An arginine, its long charged side chain reaching out from a β-strand near a valine and a tyrosine, marked the site that an antibody Fv was modelled against. The target was the FAD-binding FR-type domain of nitrate reductase [NADH] 1 from maize (Zea mays).

Target sequence: REKIHCRLVGKKELSRDVRLFRFSLPSPDQVLGLPIGKHIFVCASIEGKLCMRAYTPTSMVDEIGHFDLLVKVYFKNEHPKFPNGGLMTQYLDSLPVGSYIDVKGPLGHVEYT

Starting antibody: VH: QVQLQESGPGLVKPSETLSLTCTVSGFSVEDYFLHWVRQAPGKGLEWLGVIAEFGATNYNTPFTSRLTISVDTSKNQFSLKLSSVTAADTAVYYCARDDRSYFDHWGQGTLVTVSS VL: EIVLTQSPDFQSVTPKEKVTITCRASQSVISYLHWYQQKPDQSPKLLIKHAKTLESGIPSRFSGSGSGTDFTLTINSLEAEDAATYYCQQNYLGHATFGQGTKLEIK

All structures and binding outcomes here were predicted by computer, and none was measured. Residues are numbered sequentially along each chain, not by an antibody scheme, and those called heavy or light belong to the antibody.

In the starting complex that arginine, target R7, formed a salt bridge with heavy D98, while heavy F33 lay across target R7, V9, V97 and G98. CDR-H2 covered the target strand from V9 to K12, along with R22, P96 and V97. Heavy S101 and light Y32 and Y92 gathered around target Y100. Each mutant was compared with the template, meaning the best design up to that point.

## Mutant 1: heavy E53Q

Heavy E53Q, in CDR-H2, ranked slightly better than the starting antibody. The glutamate had formed a salt bridge with target R22, and the neutral glutamine made a hydrogen bond there instead. Both rested against target V9 and paired with its backbone. Elsewhere, heavy N58 left target P96, and light Y92 lost its backbone hydrogen bond with target Y100. These changes did not explain the small gain, but R22 apparently needed no opposite charge. This mutant became the template.

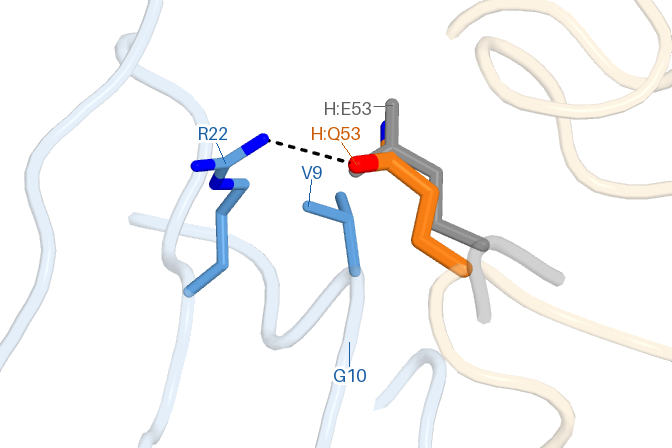
Heavy E53Q, with the old side chain in gray, the new one in orange, and target V9, G10 and R22 in blue. Each close-up shows one of several predicted models, with close polar atoms joined by dashes; some don't hold up in repeat predictions, and the text doesn't count them.

## Mutant 2: heavy S101N

Predicted affinity increased with heavy S101N, in CDR-H3. The template's serine only grazed target R7 and Y100, whereas the longer asparagine made a hydrogen bond to Y100. Its amide may have suited this spot better than the short hydroxyl did, although this comparison alone could not show that the new bond was responsible. The replacement was carried forward.

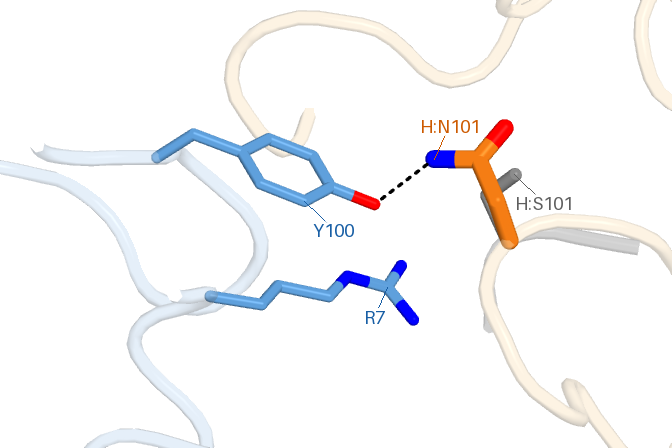
Heavy S101N beside target R7 and Y100.

## Mutant 3: light L93K

Light L93K, in CDR-L3, left the ranking about where it was. Leucine and lysine each made only glancing contact with target P96, G98 and S99. A side chain so loosely engaged could probably go from hydrophobic to charged at little cost, since water could still surround it. The template kept its leucine.

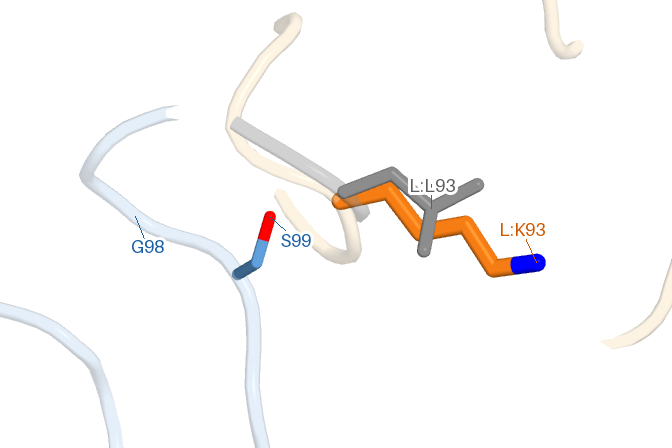
Light L93K near target G98 and S99.

## Mutant 4: heavy Q53I

Heavy Q53I was predicted to weaken binding. Isoleucine preserved the packing and backbone pairing with target V9, but it could only lean against target R22, where glutamine had made a hydrogen bond. New hydrogen bonds from heavy N58 and R100 to the target backbone, at V97 and G65 respectively, did not compensate. Losing a polar partner for R22 may have been the cost, at least in this template. Glutamine stayed.

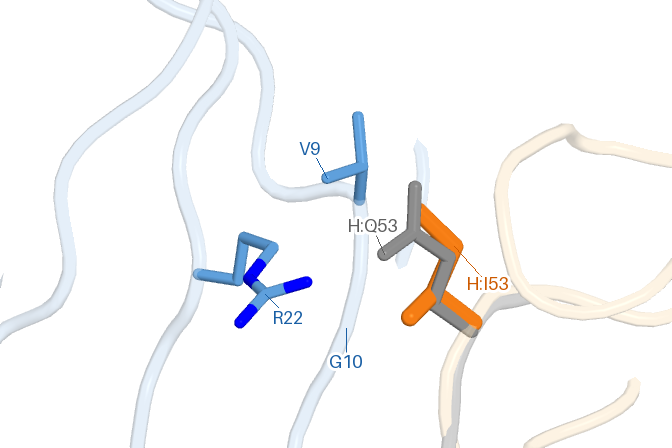
Heavy Q53I with target V9, G10 and R22.

## Mutant 5: heavy F33L

The CDR-H1 replacement heavy F33L ranked better. Phenylalanine had spread over target R7, V9, V97 and G98, while the smaller leucine settled against V9 alone, and heavy A56 now reached target K11. A side chain that touches more residues does not necessarily fit better. The rigid ring may have crowded this part of the interface, with leucine offering hydrophobic contact in less space. The template now carried heavy F33L+E53Q+S101N.

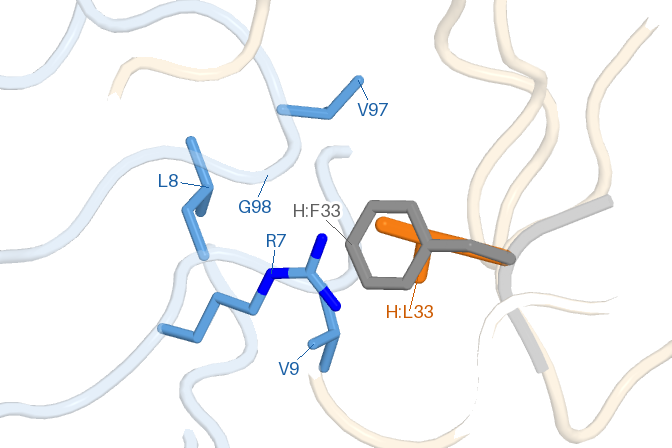
Heavy F33L among target R7, L8, V9, V97 and G98.

## Mutant 6: heavy R100L

Heavy R100L, in CDR-H3, made no appreciable difference to predicted affinity. The arginine had hydrogen-bonded to the backbone of target L25 and lain along S27 and P28. Leucine retained only the contact with P28, which suggested that the other interactions with this target loop contributed little on balance. The replacement was not kept.

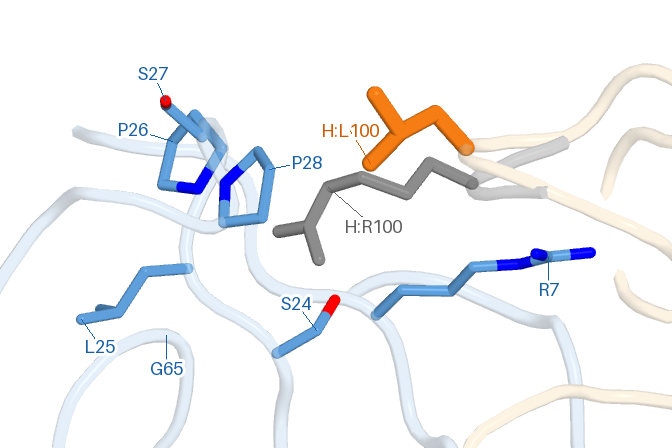
Heavy R100L by target S24 to P28, with R7 and G65 also drawn.

## Mutant 7: heavy Q53I on the newer template

Made again, now alongside heavy L33, heavy Q53I ranked about level with the template. Isoleucine held on to target V9 but gave up the hydrogen bond to R22 and a backbone pairing with K11. Heavy A56 also left target K11, and heavy R100 left target S27. The contacts did not explain why the earlier penalty had gone, but the value of the bond to R22 seemed to depend on its surroundings. The template was unchanged.

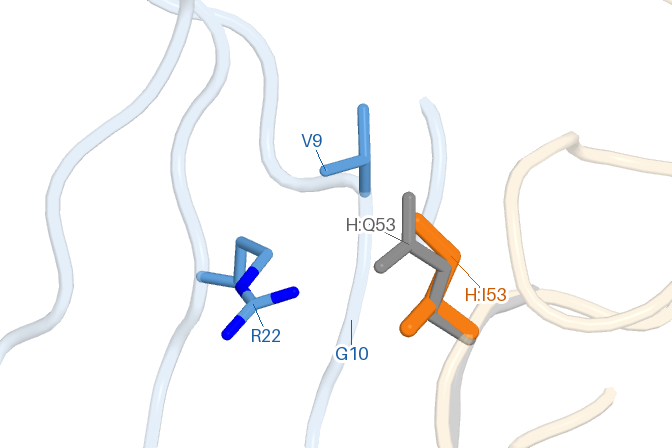
Heavy Q53I in the newer template, next to target V9, G10 and R22.

## Mutant 8: light Y32V

Predicted binding held steady with light Y32V, in CDR-L1. The tyrosine had rested against target Y100, which the short valine scarcely reached. Meanwhile heavy R100 gained hydrogen bonds to the backbone of target S27 and G65, and heavy N101 met target R7. Either the aromatic contact was worth little or these adjustments offset its loss. Tyrosine was retained.

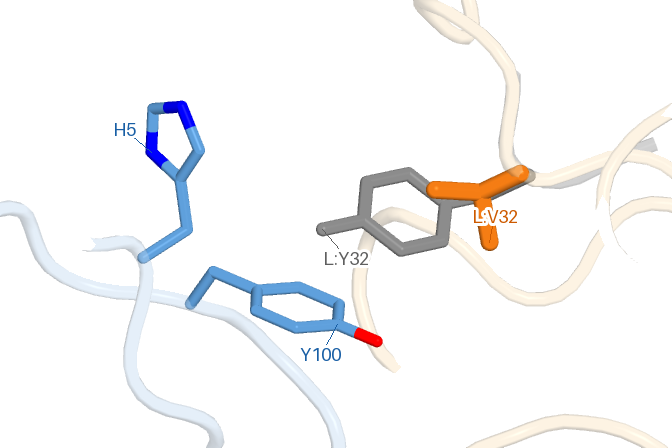
Light Y32V alongside target H5 and Y100.

## Mutant 9: heavy A56E

Heavy A56E, in CDR-H2, ranked neither better nor worse. Glutamate kept the alanine's contact with target K11 and extended to V97, but it formed no salt bridge with the lysine. Light I30 picked up target H5, and heavy R100 traded its contact with target S27 for a hydrogen bond to the G65 backbone. Merely placing an acid near a lysine seemed to bring no advantage, and alanine stayed.

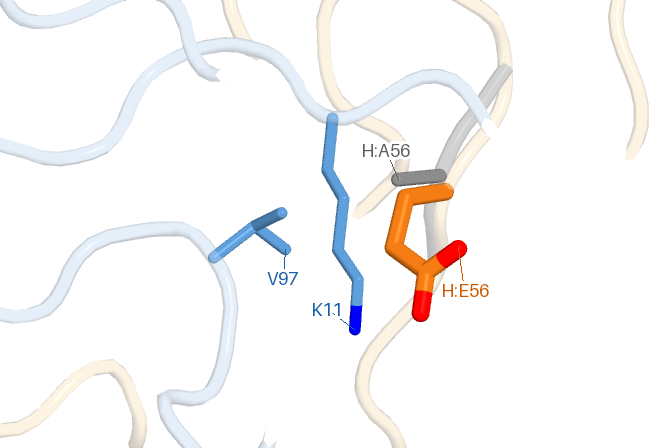
Heavy A56E with target K11 and V97.

## Mutant 10: light G94S

With light G94S, in CDR-L3, predicted affinity was essentially unchanged. Glycine had skimmed target V97, G98 and S99, and serine made firmer contact with P96. Heavy N58 gained a hydrogen bond to the backbone of target V97, while packing was lost between heavy Q53 and target V9 and between heavy R100 and target S27. Gains and losses may have cancelled. The serine was not adopted.

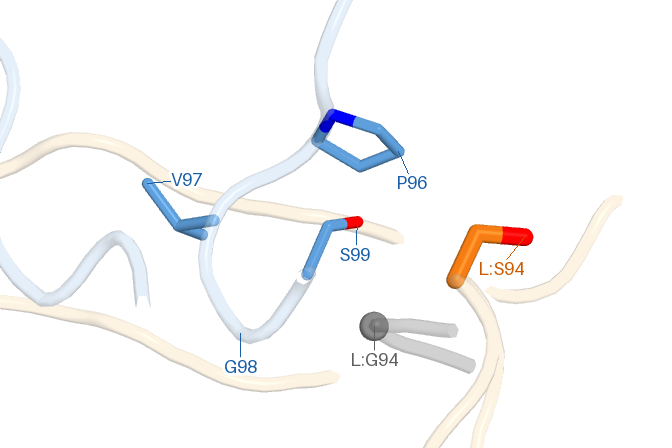
Light G94S along target P96, V97, G98 and S99.

## Mutant 11: heavy N58V

The CDR-H2 replacement heavy N58V ranked on a par with the template. Asparagine had sat at the fringe of target P96 and V97. Valine settled against the proline, whose ring is a natural partner for a nonpolar side chain, but heavy A56 lost touch with target K11. The exchange brought no evident benefit and was not carried forward.

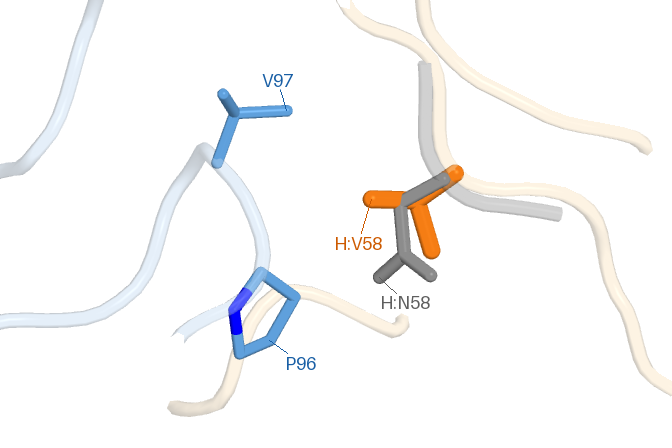
Heavy N58V near target P96 and V97.

## Mutant 12: heavy N58F

Heavy N58F also had little effect on predicted binding. Phenylalanine lay against target P96, which asparagine had only brushed, and this time nothing was lost elsewhere. Since both a small and a large hydrophobic residue reached the proline without improving the ranking, this spot probably had little to offer. Asparagine remained in the template.

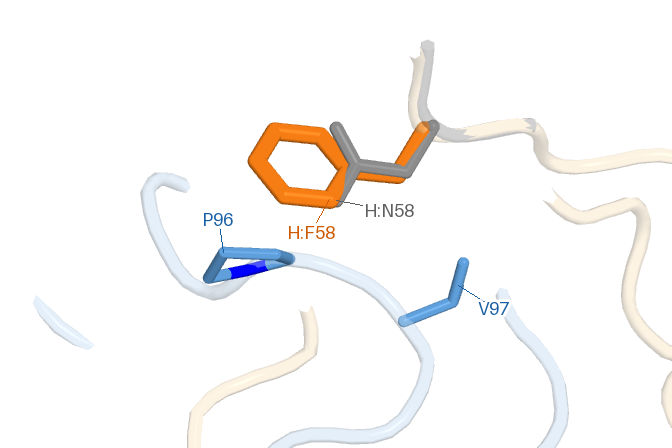
Heavy N58F beside target P96 and V97.

## Mutant 13: heavy D98W

Predicted affinity decreased sharply with heavy D98W, in CDR-H3. The aspartate's salt bridge with target R7 vanished, leaving a bulky indole against R7 and G98. Target Y100 lost both its hydrogen bond with heavy N101 and its contact with light Y32, and heavy Q53 no longer pressed against target V9. New contacts from heavy N58 to target V97 and from heavy R100 to target G65 fell well short of compensating. Lost charge pairing and added bulk probably both hurt, though this mutant could not separate them. Aspartate was kept.

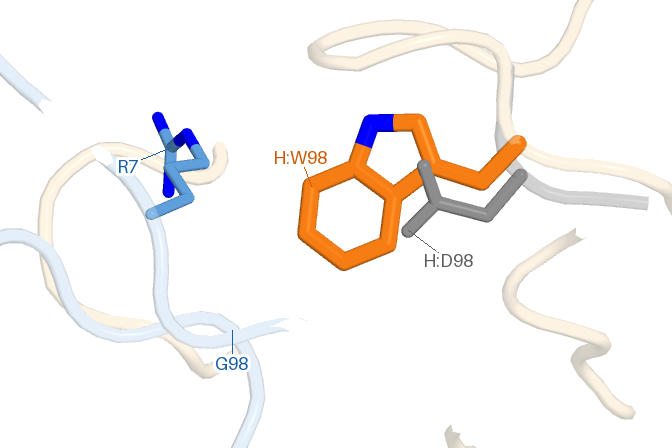
Heavy D98W with target R7 and G98.

## Mutant 14: heavy R100Y

Heavy R100Y ranked much like the template. The tyrosine lay along target P26, S27 and P28, adding contact with P26 while giving up the arginine's hydrogen bond to the L25 backbone. Arginine, leucine and tyrosine had now fared alike here, so this target loop appeared undemanding about its partner. The template kept arginine.

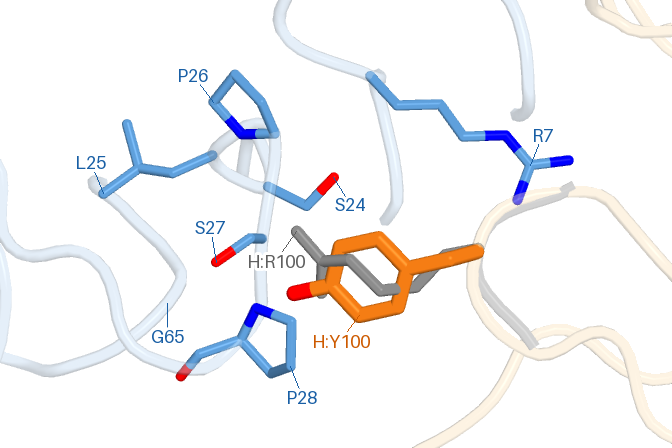
Heavy R100Y with target R7, G65 and the stretch from S24 to P28.

## Mutant 15: heavy F54S

Heavy F54S, in CDR-H2, ranked worse. The phenylalanine had covered target G10, K11, K12, L20 and R22. Serine reached only G10 and K11, though it added a hydrogen bond to the K11 backbone. Neighbouring heavy Q53 lost its hold on target V9 and R22, while heavy L33 gained contact with target V97. Lysine and arginine have long hydrocarbon stems beneath their charges, and together with leucine and glycine these probably made a good bed for a ring, which may also have steadied the antibody loop. Phenylalanine stayed.

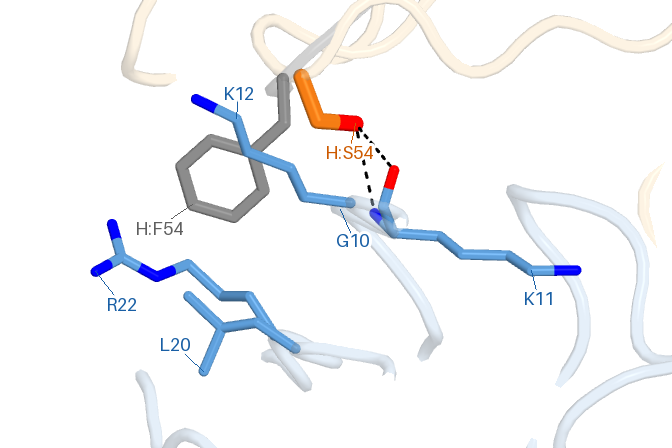
Heavy F54S over target G10, K11, K12, L20 and R22.

## Mutant 16: heavy A52G

Little changed in predicted affinity with heavy A52G, in CDR-H2. The alanine's methyl group had touched target V97, and glycine made only faint contact with V9 and V97. Heavy A56 moved onto V97, perhaps standing in for the missing methyl, and heavy R100 gained hydrogen bonds to the backbone of target S27 and G65. The replacement was left out of the template.

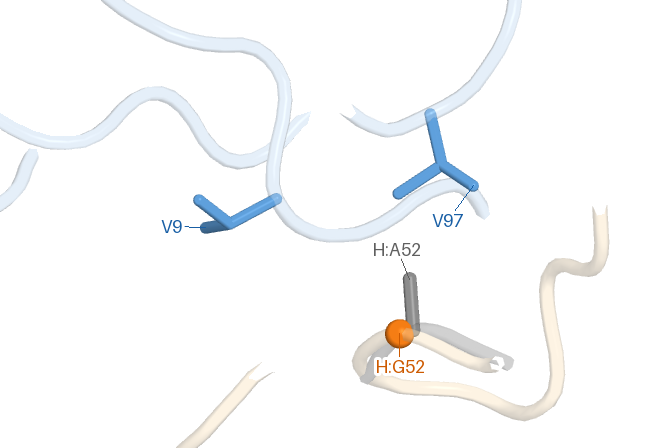
Heavy A52G near target V9 and V97.

## Mutant 17: heavy L33E

Binding was predicted to weaken with heavy L33E. Like leucine, glutamate touched target V9, and it added a salt bridge with target R7. Hydrogen bonds also appeared from light N91 to target R7, light G94 to target G98 and heavy R100 to target G65, while heavy A56 left target K11 and heavy R100 left target S27. A plausible reading is that drawing a carboxylate out of water, beside a valine and an arginine already paired with heavy D98, cost more than the new bonds returned. Leucine was retained.

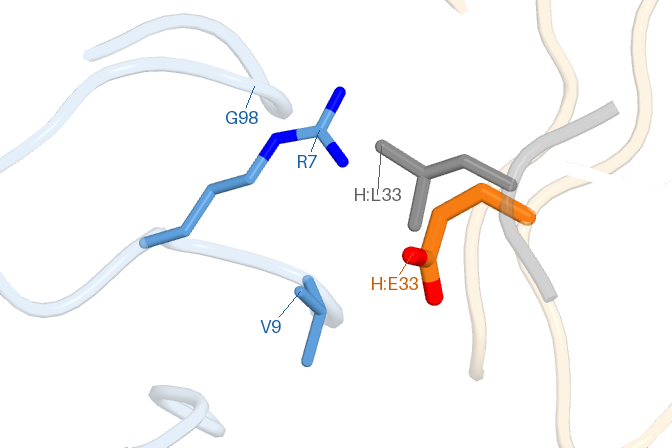
Heavy L33E among target R7, V9 and G98.

## Mutant 18: heavy N101G

Heavy N101G ranked about the same as the template. Glycine lost the hydrogen bond to target Y100 and only brushed R7, and heavy R100 slipped off target S27. That bond was therefore unlikely to be the whole reason asparagine had outranked serine. Glycine's backbone freedom may have helped in another way, but the contacts left this open. The template kept asparagine.

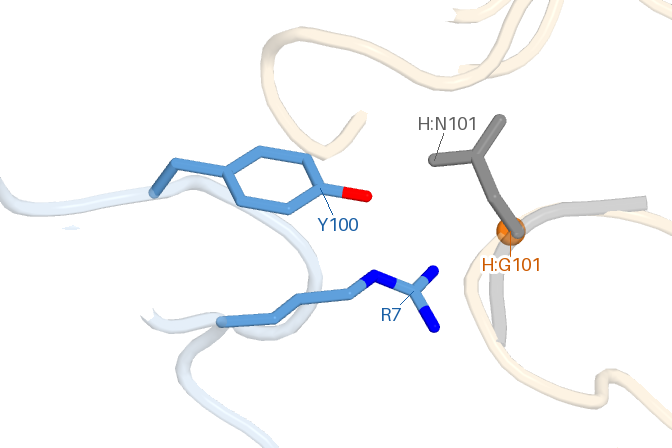
Heavy N101G next to target R7 and Y100.

## The final design and what the target favored

The best design overall was mutant 5, carrying heavy F33L+E53Q+S101N with an unchanged light chain. It ranked far better than the starting antibody, and its interface was predicted with confidence.

Final antibody: VH: QVQLQESGPGLVKPSETLSLTCTVSGFSVEDYLLHWVRQAPGKGLEWLGVIAQFGATNYNTPFTSRLTISVDTSKNQFSLKLSSVTAADTAVYYCARDDRNYFDHWGQGTLVTVSS VL: EIVLTQSPDFQSVTPKEKVTITCRASQSVISYLHWYQQKPDQSPKLLIKHAKTLESGIPSRFSGSGSGTDFTLTINSLEAEDAATYYCQQNYLGHATFGQGTKLEIK

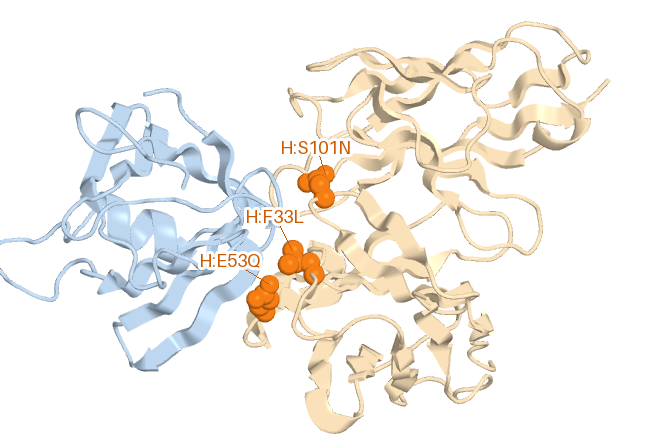
The whole final complex, with the target in pale blue, the antibody in pale orange and the side chains of heavy F33L+E53Q+S101N as orange spheres.

The predictions favored an interface carried mainly by the heavy chain. They called for a compact acid at heavy 98 to pair with target R7, and an aromatic ring at heavy 54 over target G10 to K12, L20 and R22. At heavy 33, against target V9, medium-sized hydrophobic leucine did better than either a ring or an acid. The preferences for neutral amides were softer. Glutamine at heavy 53, facing target R22, edged out glutamate but beat isoleucine in only one template. Asparagine at heavy 101, facing target Y100, beat serine but was matched by glycine.

Heavy 52, 56, 58 and 100 and light 32, 93 and 94 accepted the replacements tried without a clear predicted gain or loss. The changes to avoid, by these predictions, were shrinking heavy F54 to a small polar residue, putting a negative charge at heavy 33 even though it offered a salt bridge, and above all exchanging heavy D98 for a bulky, uncharged side chain.